Interviewer: This site mixes exposed aromatic rings with polar and acidic groups, so a binder must cover greasy surface while satisfying hydrogen bonds. The target is an RsbT co-antagonist protein RsbRD N-terminal domain-containing protein from Desulfonatronum, possibly just one domain of it.

Target: MTNDIIELLKENRSMLVERWTEATLRTYPSESARFYSKEKDQFLNPVGHAMGKGLSEIFDAMLAGLDVQQIRPMLDSMVRIRAVQGFAPSNSLAFLLFIKKIIRDELGAEIQSKGLEKQLAAFEERVDGVLLVAFDVYAQCRQTLSDIKNSEFINRHTQLLKRANLMSEETRLS

Starting 66-residue minibinder: SKEEIVKAYKEKALRFIARGLIFFDRLQIEAAESGSKELQEAVKKGFKEFLKIKRKLKEIYELMKQ

Here is the predicted structure of the unmutated complex.
């Protein structure tokens, strides 16, 4: 087509998104990763399906030049799921960077031959922007989870003291 | 209607399956962090049983669509 990085990425969209999804699903623990890589049925694997759909939407948004406010809702469900799953912060978000290596691995020779290195670098800065927004979502979710755990700790502590009193009372009655 | 009942079941089953997958992912992470091979093996077996339950929920869904 033309000497345009966006058109080159569009031409390879399906392959790039597929590899991005596969790499992302490999970050799960080994039993889950095996299941996610093999199970294609949306009913049996809604997590894998949602991840693939979300990465596809983010990729298209980056190609379309959408700003961070337009991209934030697309990140929300994926990042919140990973935050709840208990991944360390770097492991929760690093999957967004995989697309950079994937593009260079799959298209690097063509990008070099067409002189698109500067255009690719500009696109990769957009990936960095997506990561920064994803960090905001992650931090919000982790703060919410921390507030919930603190509330549950207080409730559990109160229940324990109440049970101790009930156990003592039952012992006197018996 | 039948279509509304089948749709409601599908939504509930998908929610249950997604929550279960997320739960077992978290358990696997926690088991690995514990260093207990016994715990890791128990979680692996539980995950396999969960996968069987998911298949049964899909079988129920397919029968409801008939």
């Amino acid at each position: 087509m033309t000497n345009d990085i966006i058109e080159l990425l569009k031409e390879n969209r399906s392959m790039l998104v597929e590899r991005w999804t596969e790499a992302t699903l490999r970050t799960y623990p080994s039993e889950s990763a095996r299941f996610y890589s093999k199970e294609k049925d949306q009913f049996l694997n809604p997590v894998g399906h949602a991840m693939g759909k979300g990465l596809s939407e983010i990729f298209d948004a980056m190609l379309a030049g959408l700003d961070v406010q337009q991209i934030r809702p697309m990140l929300d469900s994926m990042v919140r799921i990973r935050a709840v799953q208990g991944f360390a912060p770097s492991n929760s978000l690093a999957f967004l960077l995989f697309i950079k290596k994937i593009i260079r691995d799959e298209l690097g020779a063509e990008i070099q031959s067409k002189g698109l290195e500067k255009q690719l670098a500009a696109f990769e800065e957009r990936v960095d922007g997506v990561l920064l927004v994803a960090f905001d979502v992650y931090a919000q979710c982790r703060q919410t989870l921390s507030d919930i755990k603190n509330s549950e700790f207080i409730n559990r502590h109160t229940q324990l003291l109440k049970r101790a009193n009930l156990m003592s009372e039952e012992t006197r009655l018996s | 209607s039948k279509e509304e009942i089948v749709k409601a079941y599908k939504e509930k089953a998908l929610r249950f399956i997604a929550r279960g997958l997320i739960f077992f992912d978290r358990l696997q992470i926690e088991a690995a962090e514990s260093g207990s091979k016994e715990l890791q093996e128990a979680v692996k077996k539980g995950f396999k049983e969960f996968l069987k339950i998911k298949r049964k929920l899909k079988e129920i869904y397919e029968l409801m669509k008939q």

How do they meet?

Designer: All structures and binding outcomes here are computed predictions, not measurements. The binder's first helix runs from the target's F43 and P46, past Y36 and Q85, to P29. Its second helix lies against target E31, F35 and the loop from D41 to L44. Mutations always refer to binder residues.

Interviewer: What happens with A13->L + L51->Y?

Designer: A13 rests against target F43, and L51 against F35. The modelled interaction gets weaker, so the starting design stays. No reliable pose emerges; crowding is plausible, but neither mutation can be singled out.

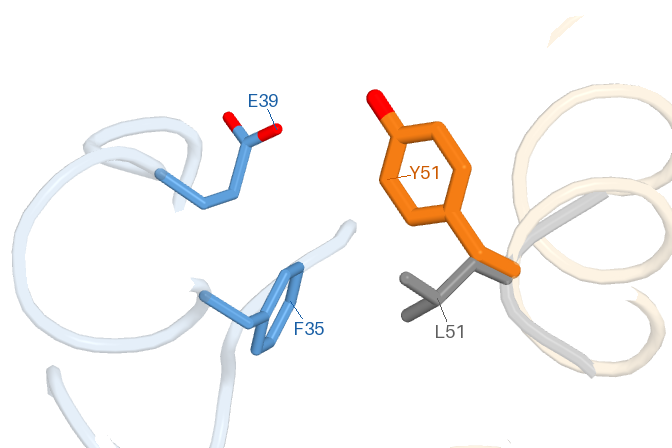
L51->Y near target F35 and E39, overlaid on the earlier pose, with the old side chain gray, the new orange and target residues blue. Only one of the repeated predictions is pictured each time, with dashes for its possible hydrogen bonds; only those that persist from model to model count as bonds in the text.

Interviewer: And Q28->I?

Designer: Q28, on the first helix, touches target P29 and hydrogen-bonds to S32. This variant's modelled interaction is much weaker. Its placement is uncertain, but isoleucine's side chain cannot hydrogen-bond, which probably matters on this polar patch.

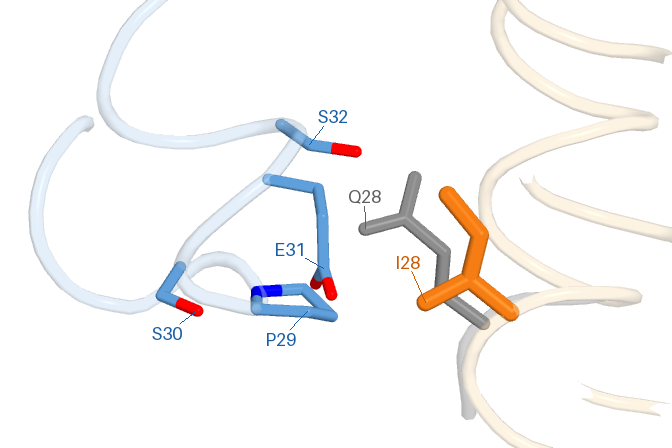
Q28->I beside target P29, S30, E31 and S32.

Interviewer: What about L51->W?

Designer: That replaces the second-helix leucine lying on target F35, and the modelled interaction weakens. There is no dependable pose to inspect, though the tyrosine variant also fits the idea that large rings are awkward here.

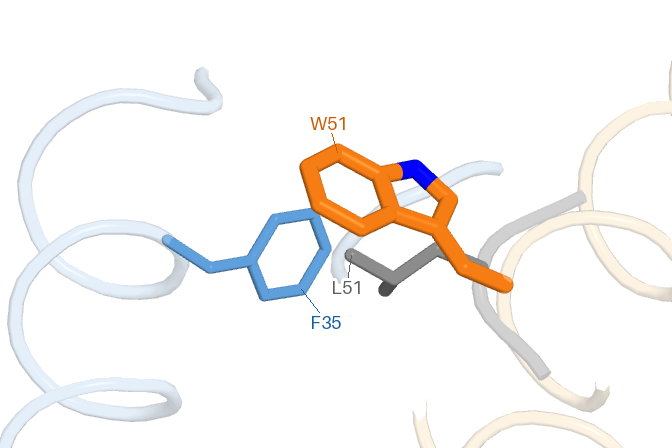
L51->W beside target F35.

Interviewer: How does L21->Q fare?

Designer: L21 sits centrally, against target F35, Y36, P46 and V47. Predicted strength is about the same, and leucine stays. Glutamine keeps the V47 contact and hydrogen-bonds to target Y36 and N45, which may repay the lost hydrophobic packing.

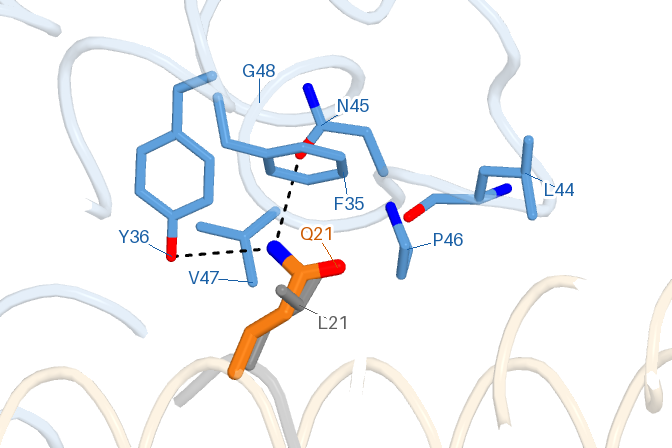
L21->Q among target F35, Y36, N45, P46 and V47.

Interviewer: What does L14->M do?

Designer: L14, on the first helix, meets target F43 and P46. The modelled interaction gets stronger, making this the current lead. Methionine touches target Q42 and F43, and binder K10 also reaches F43, although binder L21, K54 and K58 give up some contact. The flexible side chain may follow the loop's contour better.

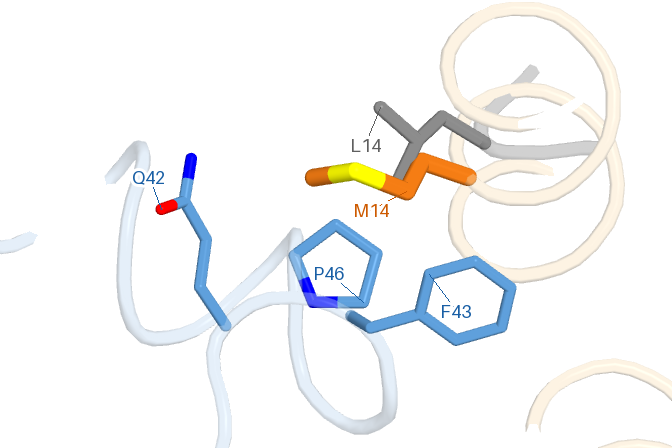
L14->M with target Q42, F43 and P46.

Interviewer: And G20->Q + D25->E?

Designer: G20 has no consistent target contact, while D25 lies against target Y28 and Y36 and hydrogen-bonds to S32, Y36 and Q85. The modelled interaction becomes much stronger, and both mutations join the current lead. E25 loses the S32 bond but keeps the others and adds packing against target P29 and Q85. Binder Q28 now bonds to the backbone of target E31. Glutamate's reach probably helps; Q20 finds no steady partner but might stabilize the helix.

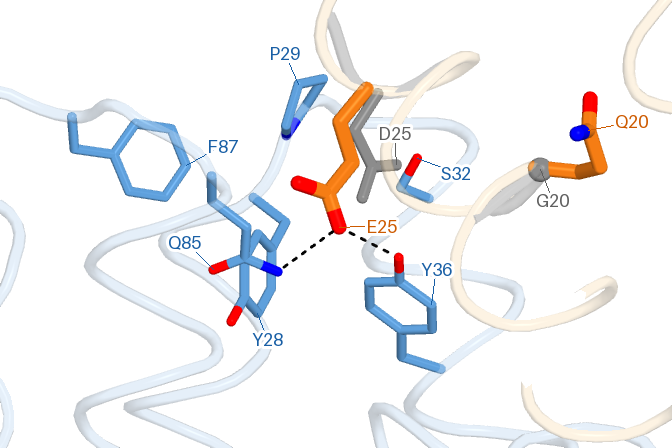
G20->Q + D25->E near target Y28, P29, S32, Y36 and Q85, with the old binder overlaid on the new pose.

Interviewer: What comes of R26->I?

Designer: R26 only grazes target V84. The modelled interaction weakens sharply, and no trustworthy pose results. The old contact doesn't explain a loss that large.

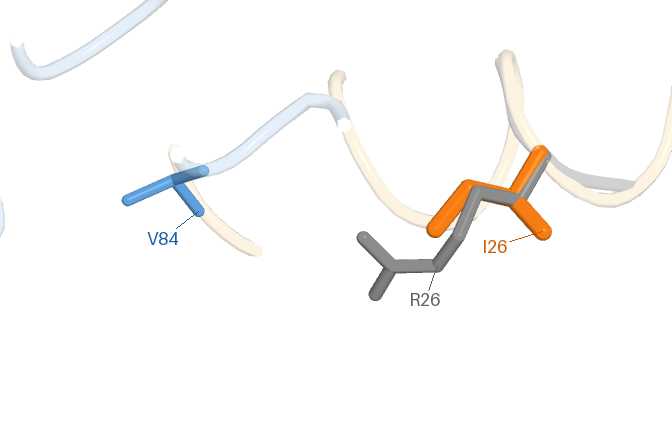
R26->I near target V84, overlaid on the earlier pose.

Interviewer: How about K54->A?

Designer: K54, on the second helix, leans on target F35 and L44. The modelled interaction strengthens, so A54 enters the current lead. Alanine merely brushes target F43 and L44, so added packing is not the explanation. Removing a long, charged side chain from beside hydrophobic groups may help, as may alanine's preference for helices.

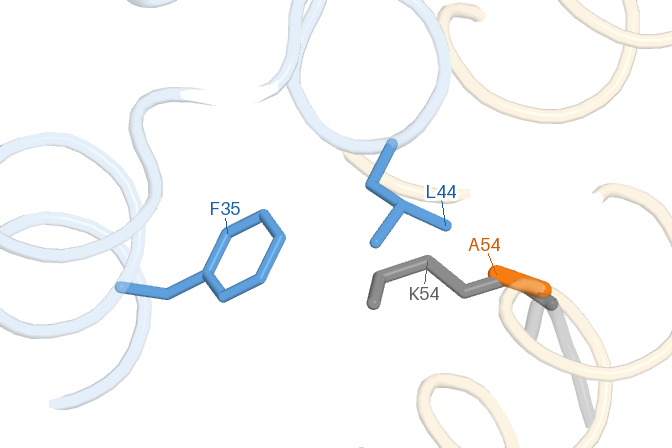
K54->A beside target F35 and L44.

Interviewer: And A54->S + K58->P?

Designer: A54 skims the target loop, where binder K58 contacts D41, F43 and L44 and forms a salt bridge with D41. The result is a far weaker modelled interaction, without a credible pose. Proline removes the charge and probably distorts the helix, though serine's share can't be separated.

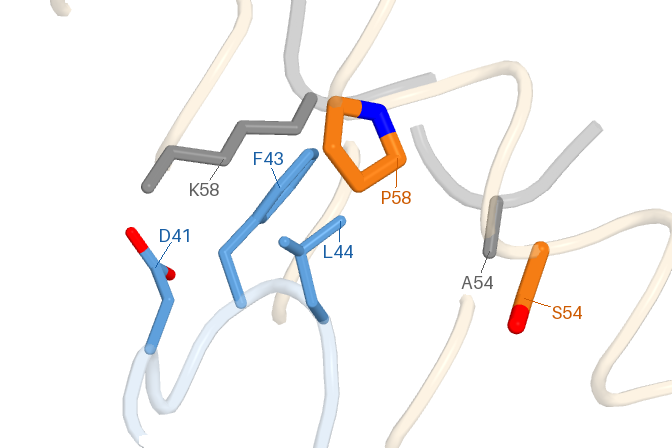
A54->S + K58->P near target D41, F43 and L44.

Interviewer: What does I22->S change?

Designer: I22, on the first helix, sits against target Q85. With serine, the modelled interaction is weaker. It hardly reaches Q85, suggesting that isoleucine's bulk provides useful cover.

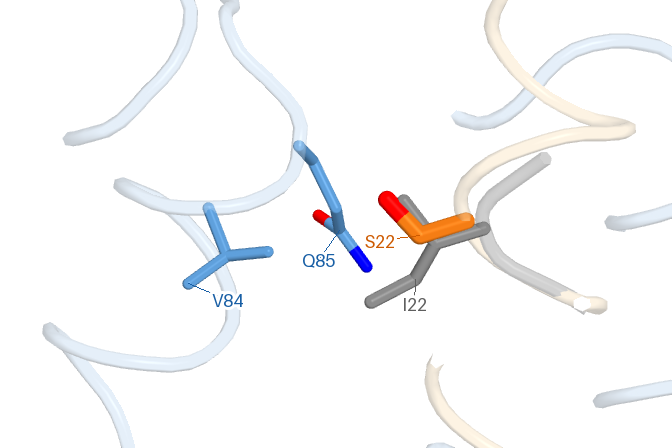
I22->S beside target V84 and Q85.

Interviewer: What about E25->D, with Q20 still present?

Designer: E25 touches target Y28, P29, Y36 and Q85, hydrogen-bonding to Y36 and Q85. Shortening it weakens the modelled interaction. Aspartate regains the bond to target S32 but loses P29, and binder Q28 lets go of target E31. This isolates a benefit of glutamate, and suggests that fit matters more than an extra hydrogen bond from this residue.

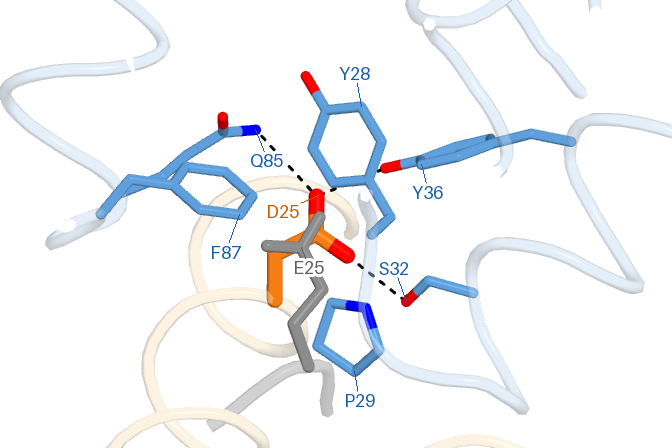
E25->D among target Y28, P29, S32, Y36 and Q85.

Interviewer: And E25->D + A54->K?

Designer: E25 starts with those same contacts, and A54 lightly touches target F43 and L44. Here the modelled interaction gets much weaker. Aspartate behaves as before, while lysine returns to target F35 and L44 and binder R55 loses L44. The drop exceeds that for aspartate alone, again favoring alanine at 54.

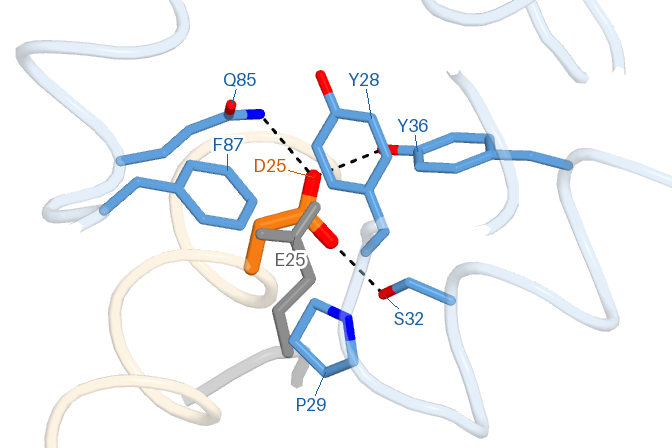
E25->D in the paired variant, with target Y28, P29, S32, Y36 and Q85.

Interviewer: How does K44->H compare?

Designer: K44, on the second helix, lies against target E31. The modelled interaction is essentially unchanged, so lysine stays. Histidine keeps that contact and hydrogen-bonds to E31. Binder Q28 gains a bond to the backbone of target S32 while binder F47 loses touch with S32, so the changes may cancel.

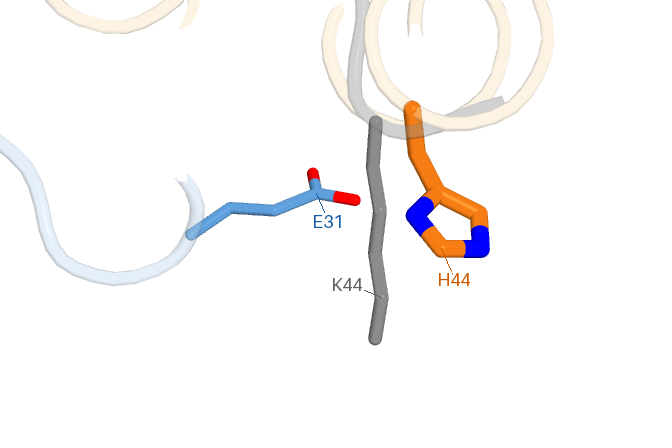
K44->H beside target E31.

Interviewer: What happens with I17->F + F24->Q?

Designer: I17 rests on target F43 and P46, whereas F24 scarcely meets S32. Together the mutations make the modelled interaction weaker. F17 keeps those partners and adds target L44, and Q24 remains marginal. The contacts don't account for the loss, and either mutation could be responsible.

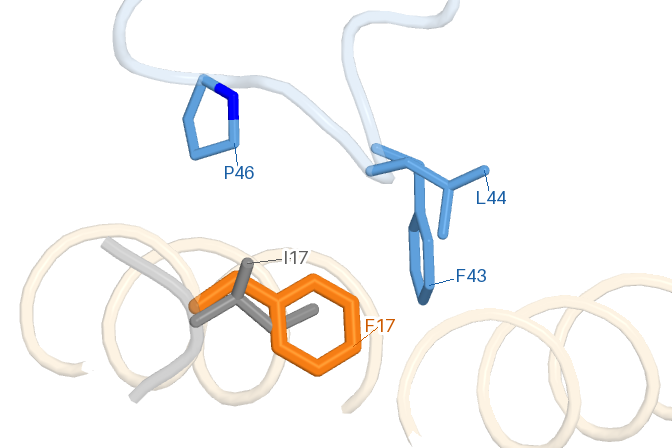
I17->F with target F43, L44 and P46.

Interviewer: And L21->D?

Designer: In the current lead, L21 contacts target F35, Y36 and V47. The modelled interaction is far weaker with aspartate, which retains only Y36. Since neutral glutamine is tolerated in the starting design, the likely problem is burying a short, charged side chain among hydrophobic groups.

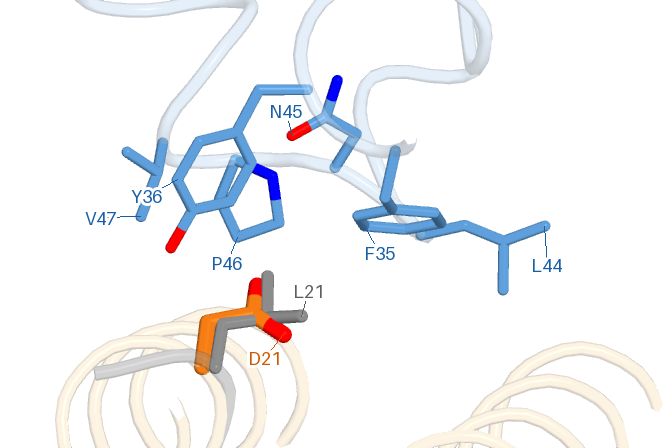
L21->D among target F35, Y36, P46 and V47.

Interviewer: What does L51->Q do?

Designer: L51 still lies on target F35. The modelled interaction holds about level, and the current lead is kept. Glutamine also rests on that ring, so a side chain of similar size seems sufficient, even a polar one.

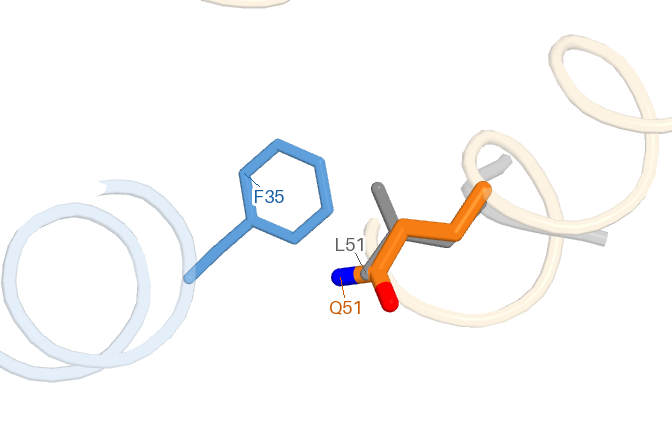
L51->Q beside target F35.

Interviewer: How about Y9->F + L51->I?

Designer: Y9, on the first helix, just brushes target F43, and L51 meets F35. Predicted strength stays much the same, and neither mutation is adopted. F9 has no lasting contact, while I51 preserves the packing on F35, so probably little of importance changes.

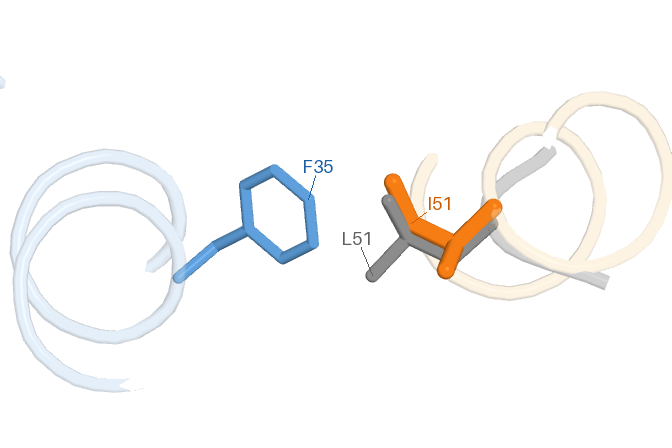
L51->I beside target F35.

Interviewer: And I22->L?

Designer: I22's partner is target Q85. The modelled interaction gets weaker, so isoleucine remains. Leucine still touches Q85, leaving no obvious explanation in the contacts. Taken with the serine result, this hints that shape matters as well as bulk.

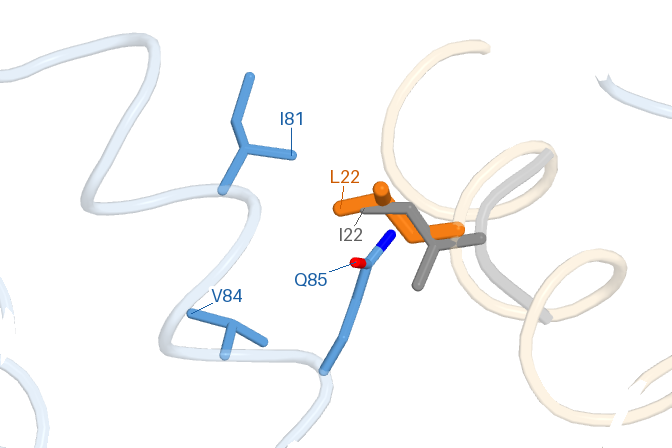
I22->L near target I81, V84 and Q85.

Interviewer: Which design comes out best overall?

Designer: The one carrying L14->M + G20->Q + D25->E + K54->A. Its modelled interaction is much stronger than the starting design's, and its interface is predicted with confidence.

Final sequence: SKEEIVKAYKEKAMRFIARQLIFFERLQIEAAESGSKELQEAVKKGFKEFLKIARKLKEIYELMKQ

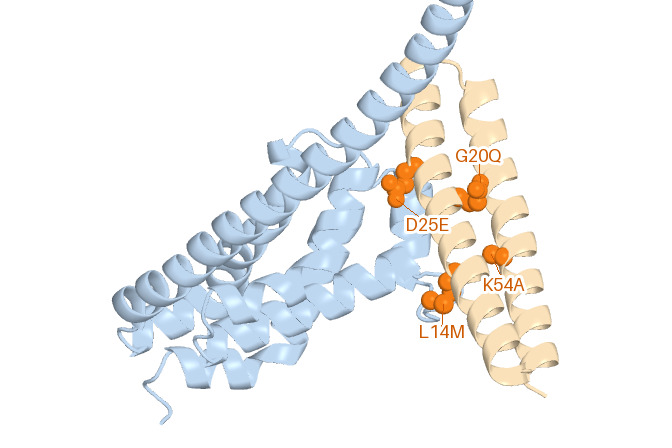
The whole final complex, with the target pale blue, the binder pale orange and side chains that differ from the start as orange spheres.

Interviewer: So what does this target want from a binder?

Designer: The predictions favor largely hydrophobic cover for target F43 and P46, supplied by binder A13, M14, I17, A18 and Y61, with methionine preferred over leucine at 14. Binder L21, F47 and L51 surround target F35. Positions 21 and 51 suit medium-sized, uncharged side chains, including glutamine.

At the polar end, they favor glutamate at binder 25 to bond with target Y36 and Q85 while reaching P29, glutamine at 28 for target S32 and the E31 backbone, and isoleucine at 22 against Q85. Binder R26, which bonds to the backbone of target Q85 in the final model, is worth keeping. On the second helix, alanine is preferred over lysine at 54, while K58 pairs with target D41.

The predictions argue against aspartate at binder 21 or 25, isoleucine at 26 or 28, serine or leucine at 22, large aromatics at 51 and, probably, proline within the second helix.